The target was an NfeD-like C-terminal domain-containing protein, or possibly one domain of it. The binder, an antibody Fv, was modelled against a patch of strands and loops toward the target's C-terminal end.

Target sequence: MTPLIRYSLLQLPGLLLIASLGWWAWSSGWVSAGTAVALFLVWLLKDALLYPLYRPALERQVPCGGQALVGRHATVITALHPVGRVRVDGESWRARSAHGEPVPAGRGVRVIDAEGLTLTVEPID

Starting Fv: VH: QVQLVQSGAEMKKPGASVKVSCKASGYTLTDYDMHWVRQAPGQGLEWMGWIHRGDGETNYAQKFQDWVTMTRDTSINTAYMELRLRSDDTAVYYCARLDIKGYYGYFDDWGQGTLVTVSS VL: DIQMTQSPSFLSASVGDRVTITCRASQGISSYLAWYQQKPGKAPKLLIYAASNLERGVPSRFGGSGSGTEFTLTISSLQPEDFATYYCQQLYTLPFTFGPGTKVEIK

The two are predicted to dock like this:
Amino acid sequence: MTPLIRYSLLQLPGLLLIASLGWWAWSSGWVSAGTAVALFLVWLLKDALLYPLYRPALERQVPCGGQALVGRHATVITALHPVGRVRVDGESWRARSAHGEPVPAGRGVRVIDAEGLTLTVEPID
Amino acid sequence: QVQLVQSGAEMKKPGASVKVSCKASGYTLTDYDMHWVRQAPGQGLEWMGWIHRGDGETNYAQKFQDWVTMTRDTSINTAYMELRLRSDDTAVYYCARLDIKGYYGYFDDWGQGTLVTVSS
Amino acid sequence: DIQMTQSPSFLSASVGDRVTITCRASQGISSYLAWYQQKPGKAPKLLIYAASNLERGVPSRFGGSGSGTEFTLTISSLQPEDFATYYCQQLYTLPFTFGPGTKVEIK
Repeated sequence: MTPLIRYSLLQLPGLLLIASLGWWAWSSGWVSAGTAVALFLVWLLKDALLYPLYRPALERQVPCGGQALVGRHATVITALHPVGRVRVDGESWRARSAHGEPVPAGRGVRVIDAEGLTLTVEPID
Repeated sequence: QVQLVQSGAEMKKPGASVKVSCKASGYTLTDYDMHWVRQAPGQGLEWMGWIHRGDGETNYAQKFQDWVTMTRDTSINTAYMELRLRSDDTAVYYCARLDIKGYYGYFDDWGQGTLVTVSS
Repeated sequence: DIQMTQSPSFLSASVGDRVTITCRASQGISSYLAWYQQKPGKAPKLLIYAASNLERGVPSRFGGSGSGTEFTLTISSLQPEDFATYYCQQLYTLPFTFGPGTKVEIK
């Protein structure tokens, strides 16, 4: 489902409310049909202008597996030579060094990527 | 220049706790992981656990998991090991600094040891 | 956990002898092994890191070798100050574990 479609679905309750209020106000003689249409178009323009601000959040997939850990700090439990294990948030994960270099146990690392259940990490200076 | 100075010997009964201090000088405690190792009289060395230099996260050997607490006070550059004592916990307790050269770690500096005697 | 063993447990030797101490790991630890010397009443002192590298200030008569599961510490010409207990330690994975020690005594 594209971010545009998702954003559009989230705007439907607001569009229905504004359309309902505009129709009711026109029916009651408060505004002309032209005024009601103009206010509705301004509301649609607001939604279009706000889309670029929300797009990054709407494009974010639900994290699964190791991807939720990207950017986190970890501690090496088993030396990465170049594959070993790290601890992240109290849990042990298989990890590999980003550049193939060995990383000893006890060193702090940063998770930079994940493929399935294997993290890719780099040493923290 | 690097020096680890531990608190003095203690005598305790089973069920009591002991808190051994390890004051570091010549370096900043947050630059190196601190490990604790003990040695029963006439016996070998036994690794107990460590406290991570960056965030203070701890990792204990399974044997000590519910009995030991390792902490530190970075404002006075001092690490602590607190142990709830059992009758077989008489030992010399050491703090040791883990250093990393290239791809390898090792304990390059040790405290002088703190004898903890547990007697009924 | 990785179990470490050492042989022999005790060794009697004379000054000038060549001494060899063996350390074995229950699984491969690459070269993540250190050797320590401990004299009675003293903290251990690092001799060898990464299986074969001499720590600064350690006499050249000490040498280490091995990788994987079997390692040796060699003292080429034993001196009076070398009578001590020697421990190996794996630093491949937590928990870090030590060998049981080899006591070198004067003959």

The structures and binding effects described here, however plausible, were computed rather than measured. Binder residues are marked heavy or light and numbered sequentially along each chain.

At the start, light Y92, T93 and L94 in CDR-L3 lay along target I77, T78 and A79, held partly by hydrogen bonds between backbones. Light F96 rested on target A105, while light Y32 met target A79, H81 and P104. Heavy W50 contacted target T75, heavy N59 target R87, heavy I100 target P104 and R107, and heavy Y103 target P102.

The first variant combined heavy H52R with heavy Y103A and ranked far higher than the start. The histidine had only grazed the target, whereas the longer arginine formed hydrogen bonds to target T75 and the backbone of G106. The alanine kept the contact with target P102 without an aromatic ring. Elsewhere, light Y32 settled against target H81, and heavy I100 left target R107. The new hydrogen bonds offered a likely explanation, although this pair could not apportion the credit. The variant became the current lead.

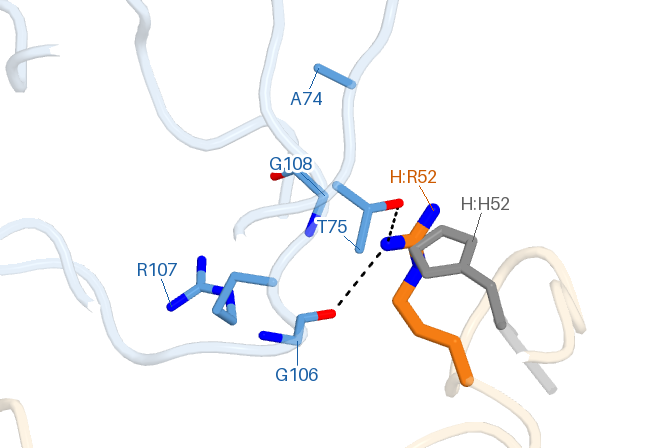
Heavy H52R is shown near target T75, G106 and R107, with the old side chain gray, the new one orange and target residues blue. Throughout, dashed lines are the polar contacts of just the one model drawn; some don't hold up in repeat predictions, and the text doesn't count them.

Heavy R52Q with light F96R scored far below the current lead. No reliable pose emerged, so the new contacts were unknown. Shortening the side chain that reached target T75 and G106 could have been costly, as could placing a charge against the methyl group of target A105.

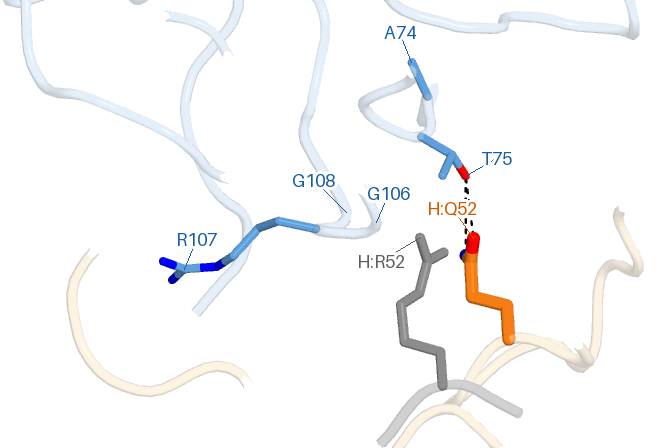
Heavy R52Q is shown with target T75, G106 and R107.

Light S30V was predicted to strengthen binding. The small, polar serine in CDR-L1 had scarcely reached target H81, but valine packed against it. Its branched hydrocarbon probably gave the histidine more surface to rest on. This replacement was carried forward.

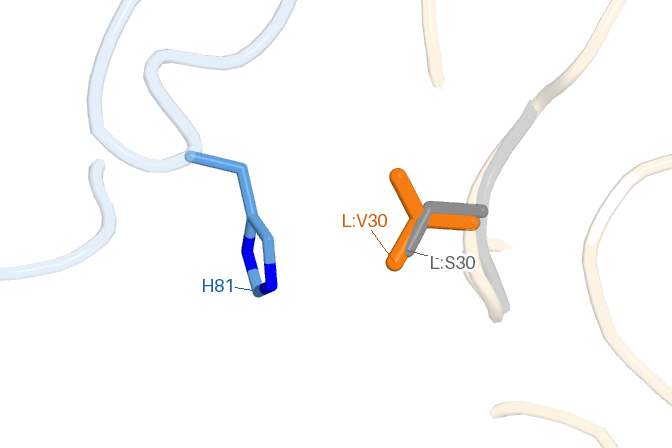
Light S30V is shown beside target H81.

Light L94I ranked about level with the current lead and was not kept. Both isomers lay against target I77 and made the same backbone hydrogen bond to it, an interaction that requires no particular side chain.

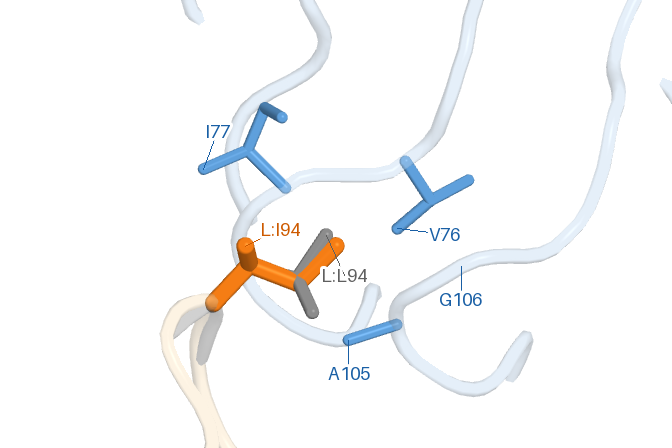
Light L94I is shown with target V76 and I77.

Pairing heavy R52L with light Y92Q gave a variant that greatly underperformed in silico. Leucine, with no polar side-chain atoms, lost the hydrogen bonds to target T75 and G106. Glutamine preserved the contact with target T78 and the backbone bond to A79, but no longer packed against that alanine as tyrosine had. Either loss could have contributed.

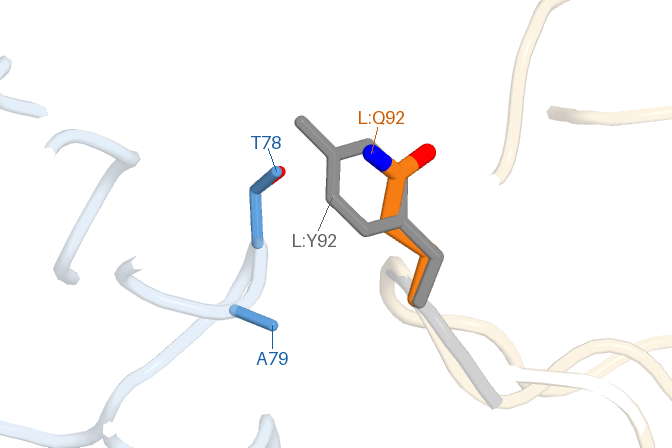
Light Y92Q is shown with target T78 and A79.

Light L94V left predicted binding essentially unchanged, and the current lead stood. Even the shorter valine retained both the packing and the backbone bond with target I77, suggesting that leucine's extra carbon added little.

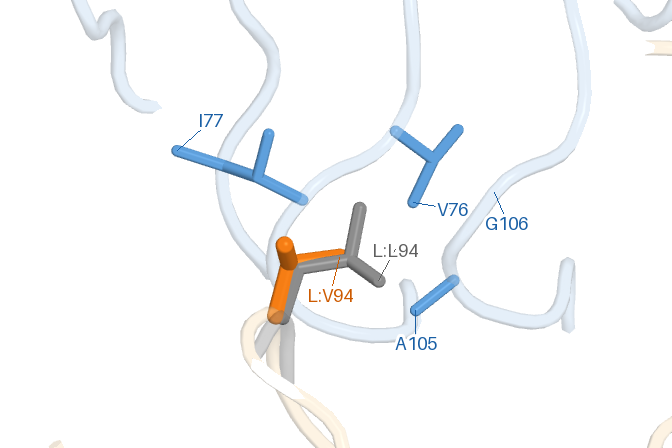
Light L94V is shown with target V76 and I77.

On its own, heavy R52Q was inferior by the score. Glutamine only brushed target T75 and G108, and the arginine's hydrogen bonds disappeared, along with one from heavy E57 to target T75. Since glutamine can also donate hydrogen bonds, polarity alone seemed insufficient. The position apparently needed arginine's reach or its guanidinium group.

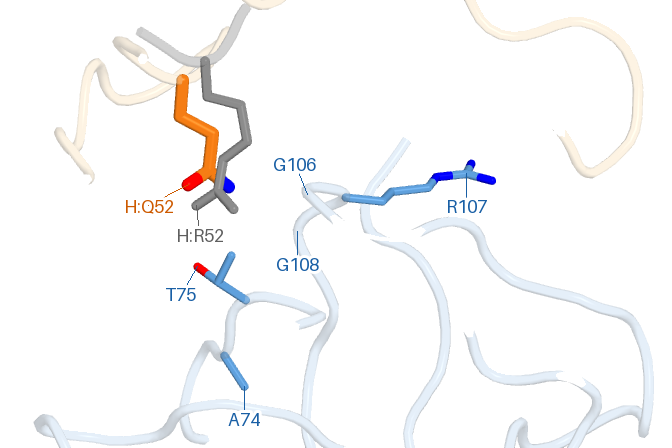
Heavy R52Q is shown near target T75, G106 and G108.

The variant carrying light L94V and light F96L ranked far lower than the current lead. Valine again held on to target I77, but leucine made no lasting contact where phenylalanine had covered target A105. Because the valine had been neutral alone, loss of the ring was the likelier cause. A target residue as small as alanine may need a large partner to close the gap.

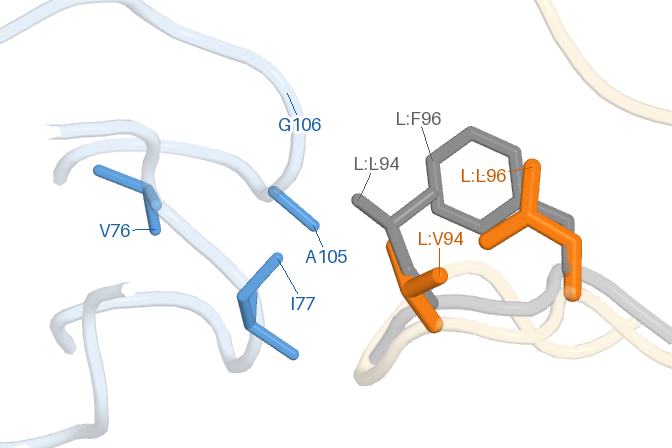
Light L94V and light F96L are shown with target I77 and A105.

Together, light Y92W and light T93N were predicted to weaken binding greatly. Tryptophan spread across target A79, H81 and P102 through P104, and its backbone bonded to target A105 in place of A79. Asparagine gave up threonine's hydrogen bonds to target I77 and T78 for one to the A79 backbone. The heavy chain gained salt bridges to target D125 and R87 but lost packing on P102 and P104. These changes suggested a shifted pose whose new contacts did not compensate for disturbing the alignment of CDR-L3.

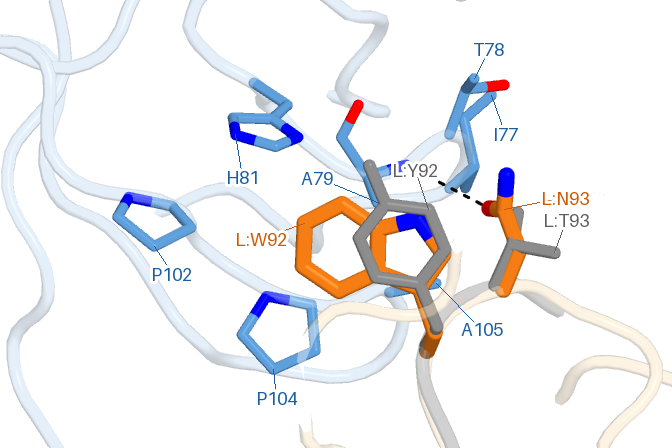
Light Y92W and light T93N are shown with target T78, A79, H81 and A105, the old binder laid onto the new pose.

Heavy W50D with heavy R53Y scored below the current lead. The short aspartate lost tryptophan's contacts with target T75 and G106. Tyrosine removed a positive charge near target R107 but hardly engaged the surface. Heavy E57 also lost its bond to target T75, although heavy R52 and N59 gained interactions with target R107 and R87, respectively. Lost aromatic packing was a plausible cause, but neither replacement was isolated.

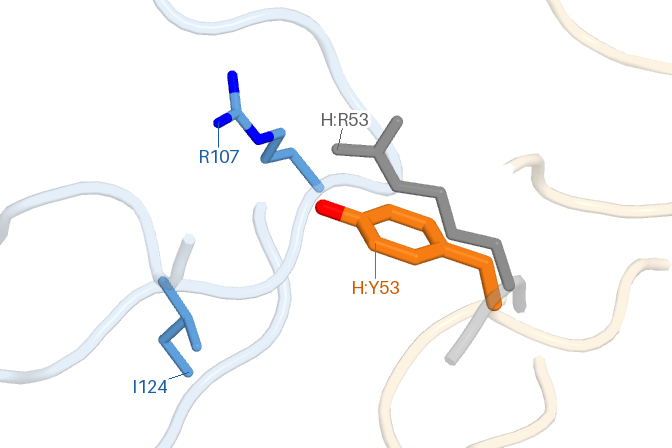
Heavy R53Y is shown with target R107 and I124.

Combining heavy Y104M with light L94V underperformed in silico. Valine's contacts with target I77 were intact, and its earlier neutrality pointed toward the methionine. Yet the tyrosine had merely skimmed target H81, and methionine merely skimmed target P104, so the contacts did not explain the decline.

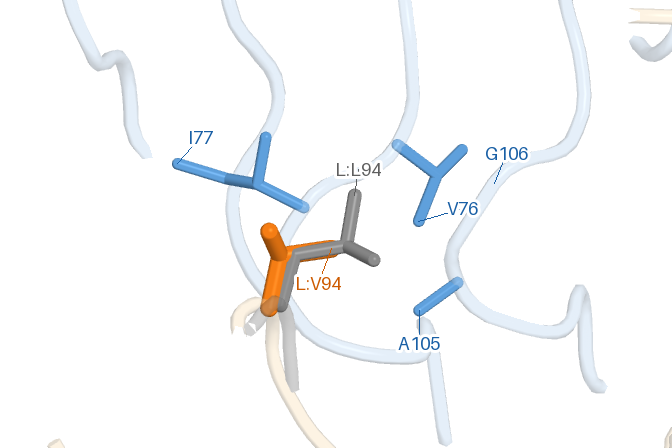
Light L94V is shown near target I77 and A105.

Heavy W50F with heavy I100E outperformed the current lead in silico. Glutamate kept isoleucine's packing on target P104 and added a salt bridge to target R107, a dual role suited to a hydrocarbon stem with a charged tip. Phenylalanine stayed against target G106 but no longer covered T75. Heavy R52 gained packing on target R107, while heavy E57 lost its bond to target T75. The salt bridge may have helped, though its share could not be separated from that of the smaller ring. Both replacements were carried forward.

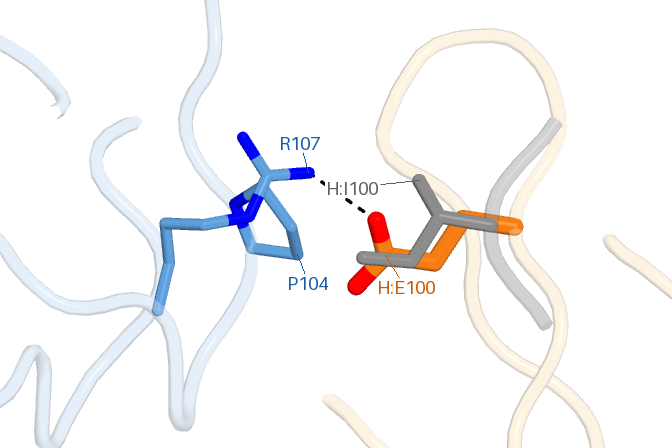
Heavy I100E is shown with target P104 and R107.

Heavy R53K with heavy E100Y scored about the same as the current lead and was not adopted. Tyrosine still lay against target P104 but gave up the salt bridge to R107. Lysine remained close to that target arginine and formed a salt bridge with target D125, so one ion pair may have offset the loss of the other.

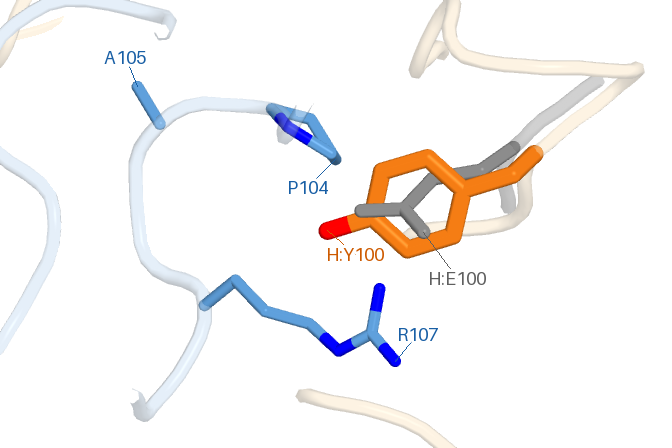
Heavy E100Y is shown with target P104, A105 and R107.

The ranking hardly moved with heavy F50Y. The ring still rested on target G106, and tyrosine added a hydrogen bond to its backbone. That bond perhaps only repaid the cost of taking the hydroxyl out of water. Phenylalanine was retained.

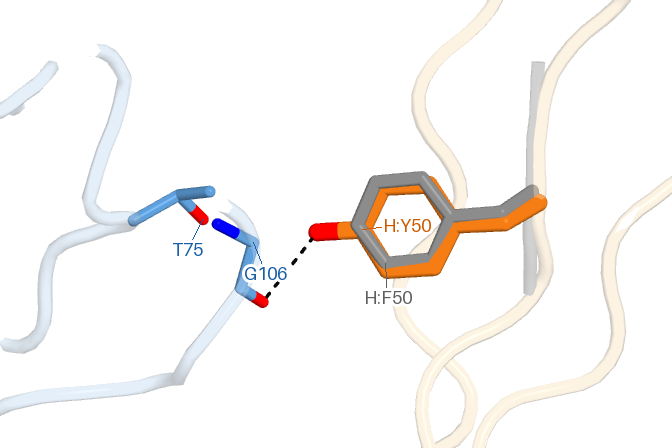
Heavy F50Y is shown with target T75 and G106.

Heavy R53V was predicted to weaken binding. It removed the like charge beside target R107, but valine found no stable contact, and neighbouring heavy R52 lost its packing on target R107 and G108. The original arginine may have helped position CDR-H2, outweighing the apparent repulsion.

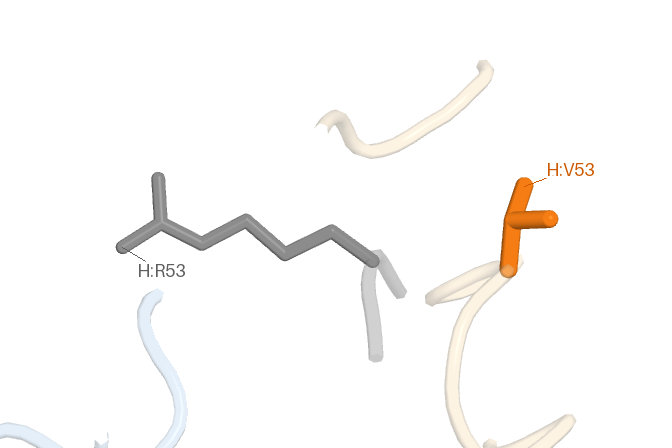
Heavy R53V is shown with the old binder laid onto the new pose and no target residue close enough to draw.

Light F96Y was on a par with the current lead by the score. Tyrosine preserved the ring contact with target A105 and added a hydrogen bond to its backbone. As at heavy position 50, the ring seemed to matter more than the hydroxyl, and the replacement was not kept.

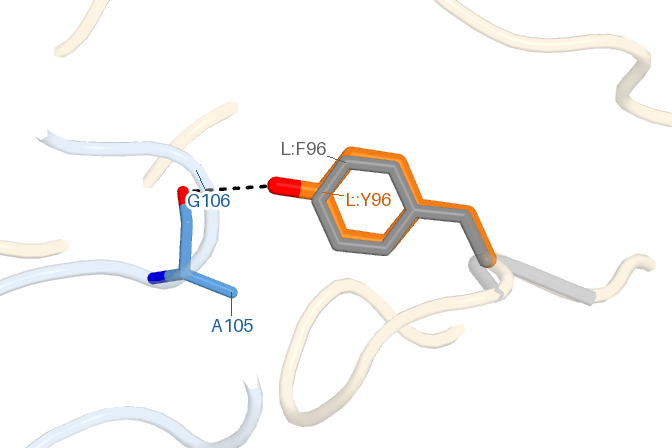
Light F96Y is shown with target A105 and G106.

Light L94M ranked alongside the current lead without displacing it. Methionine kept the backbone bond to target I77 but lost the packing there, while heavy N59 gained a hydrogen bond to target R87. This fitted the view that light position 94 contributed mainly through its backbone.

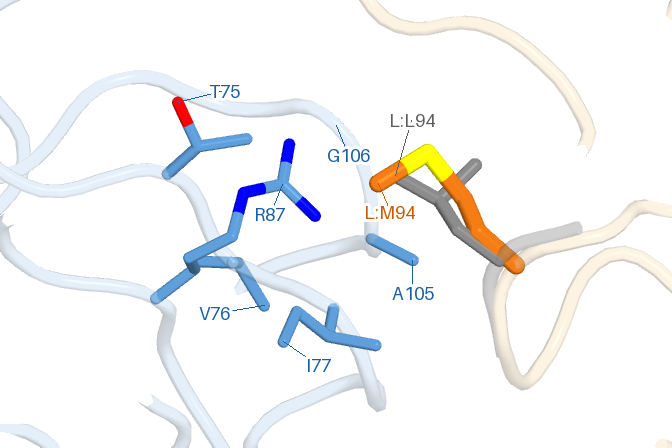
Light L94M is shown with target V76, I77 and R87.

The best design overall carried heavy W50F, H52R, I100E and Y103A together with light S30V. It ranked far higher than the start, and its interface was predicted with confidence.

Final Fv: VH: QVQLVQSGAEMKKPGASVKVSCKASGYTLTDYDMHWVRQAPGQGLEWMGFIRRGDGETNYAQKFQDWVTMTRDTSINTAYMELRLRSDDTAVYYCARLDEKGAYGYFDDWGQGTLVTVSS VL: DIQMTQSPSFLSASVGDRVTITCRASQGIVSYLAWYQQKPGKAPKLLIYAASNLERGVPSRFGGSGSGTEFTLTISSLQPEDFATYYCQQLYTLPFTFGPGTKVEIK

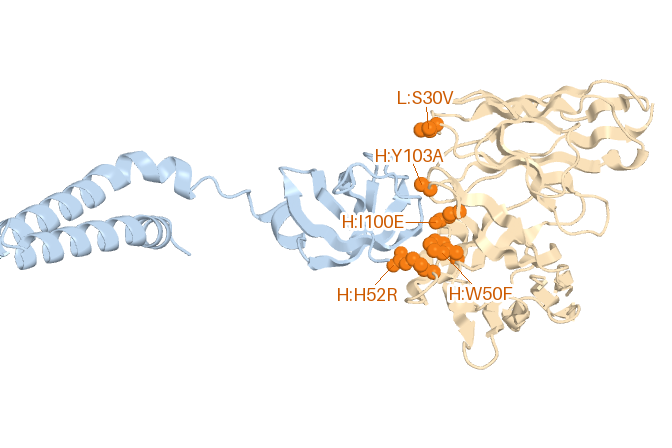
The whole final complex is shown with the target pale blue, the binder pale orange and side chains that differ from the start as orange spheres.

Against this target, the predictions favored a CDR-L3 aligned along target I77 to A79, with light Y92 and T93 preserved and any of leucine, isoleucine, valine or methionine at light 94. They also favored an aromatic ring at light 96 over target A105, and valine at light 30 joining light Y32 against target H81. The clearest heavy-chain preference was arginine at 52, reaching target T75 and the G106 backbone. Evidence from paired replacements supported a ring at heavy 50, alanine at heavy 103 and glutamate at heavy 100, beside target P104 and R107. The predictions argued against shortening heavy R52, putting valine at heavy 53 or methionine at heavy 104, removing the ring at light 96, and shifting CDR-L3 for the sake of additional contacts.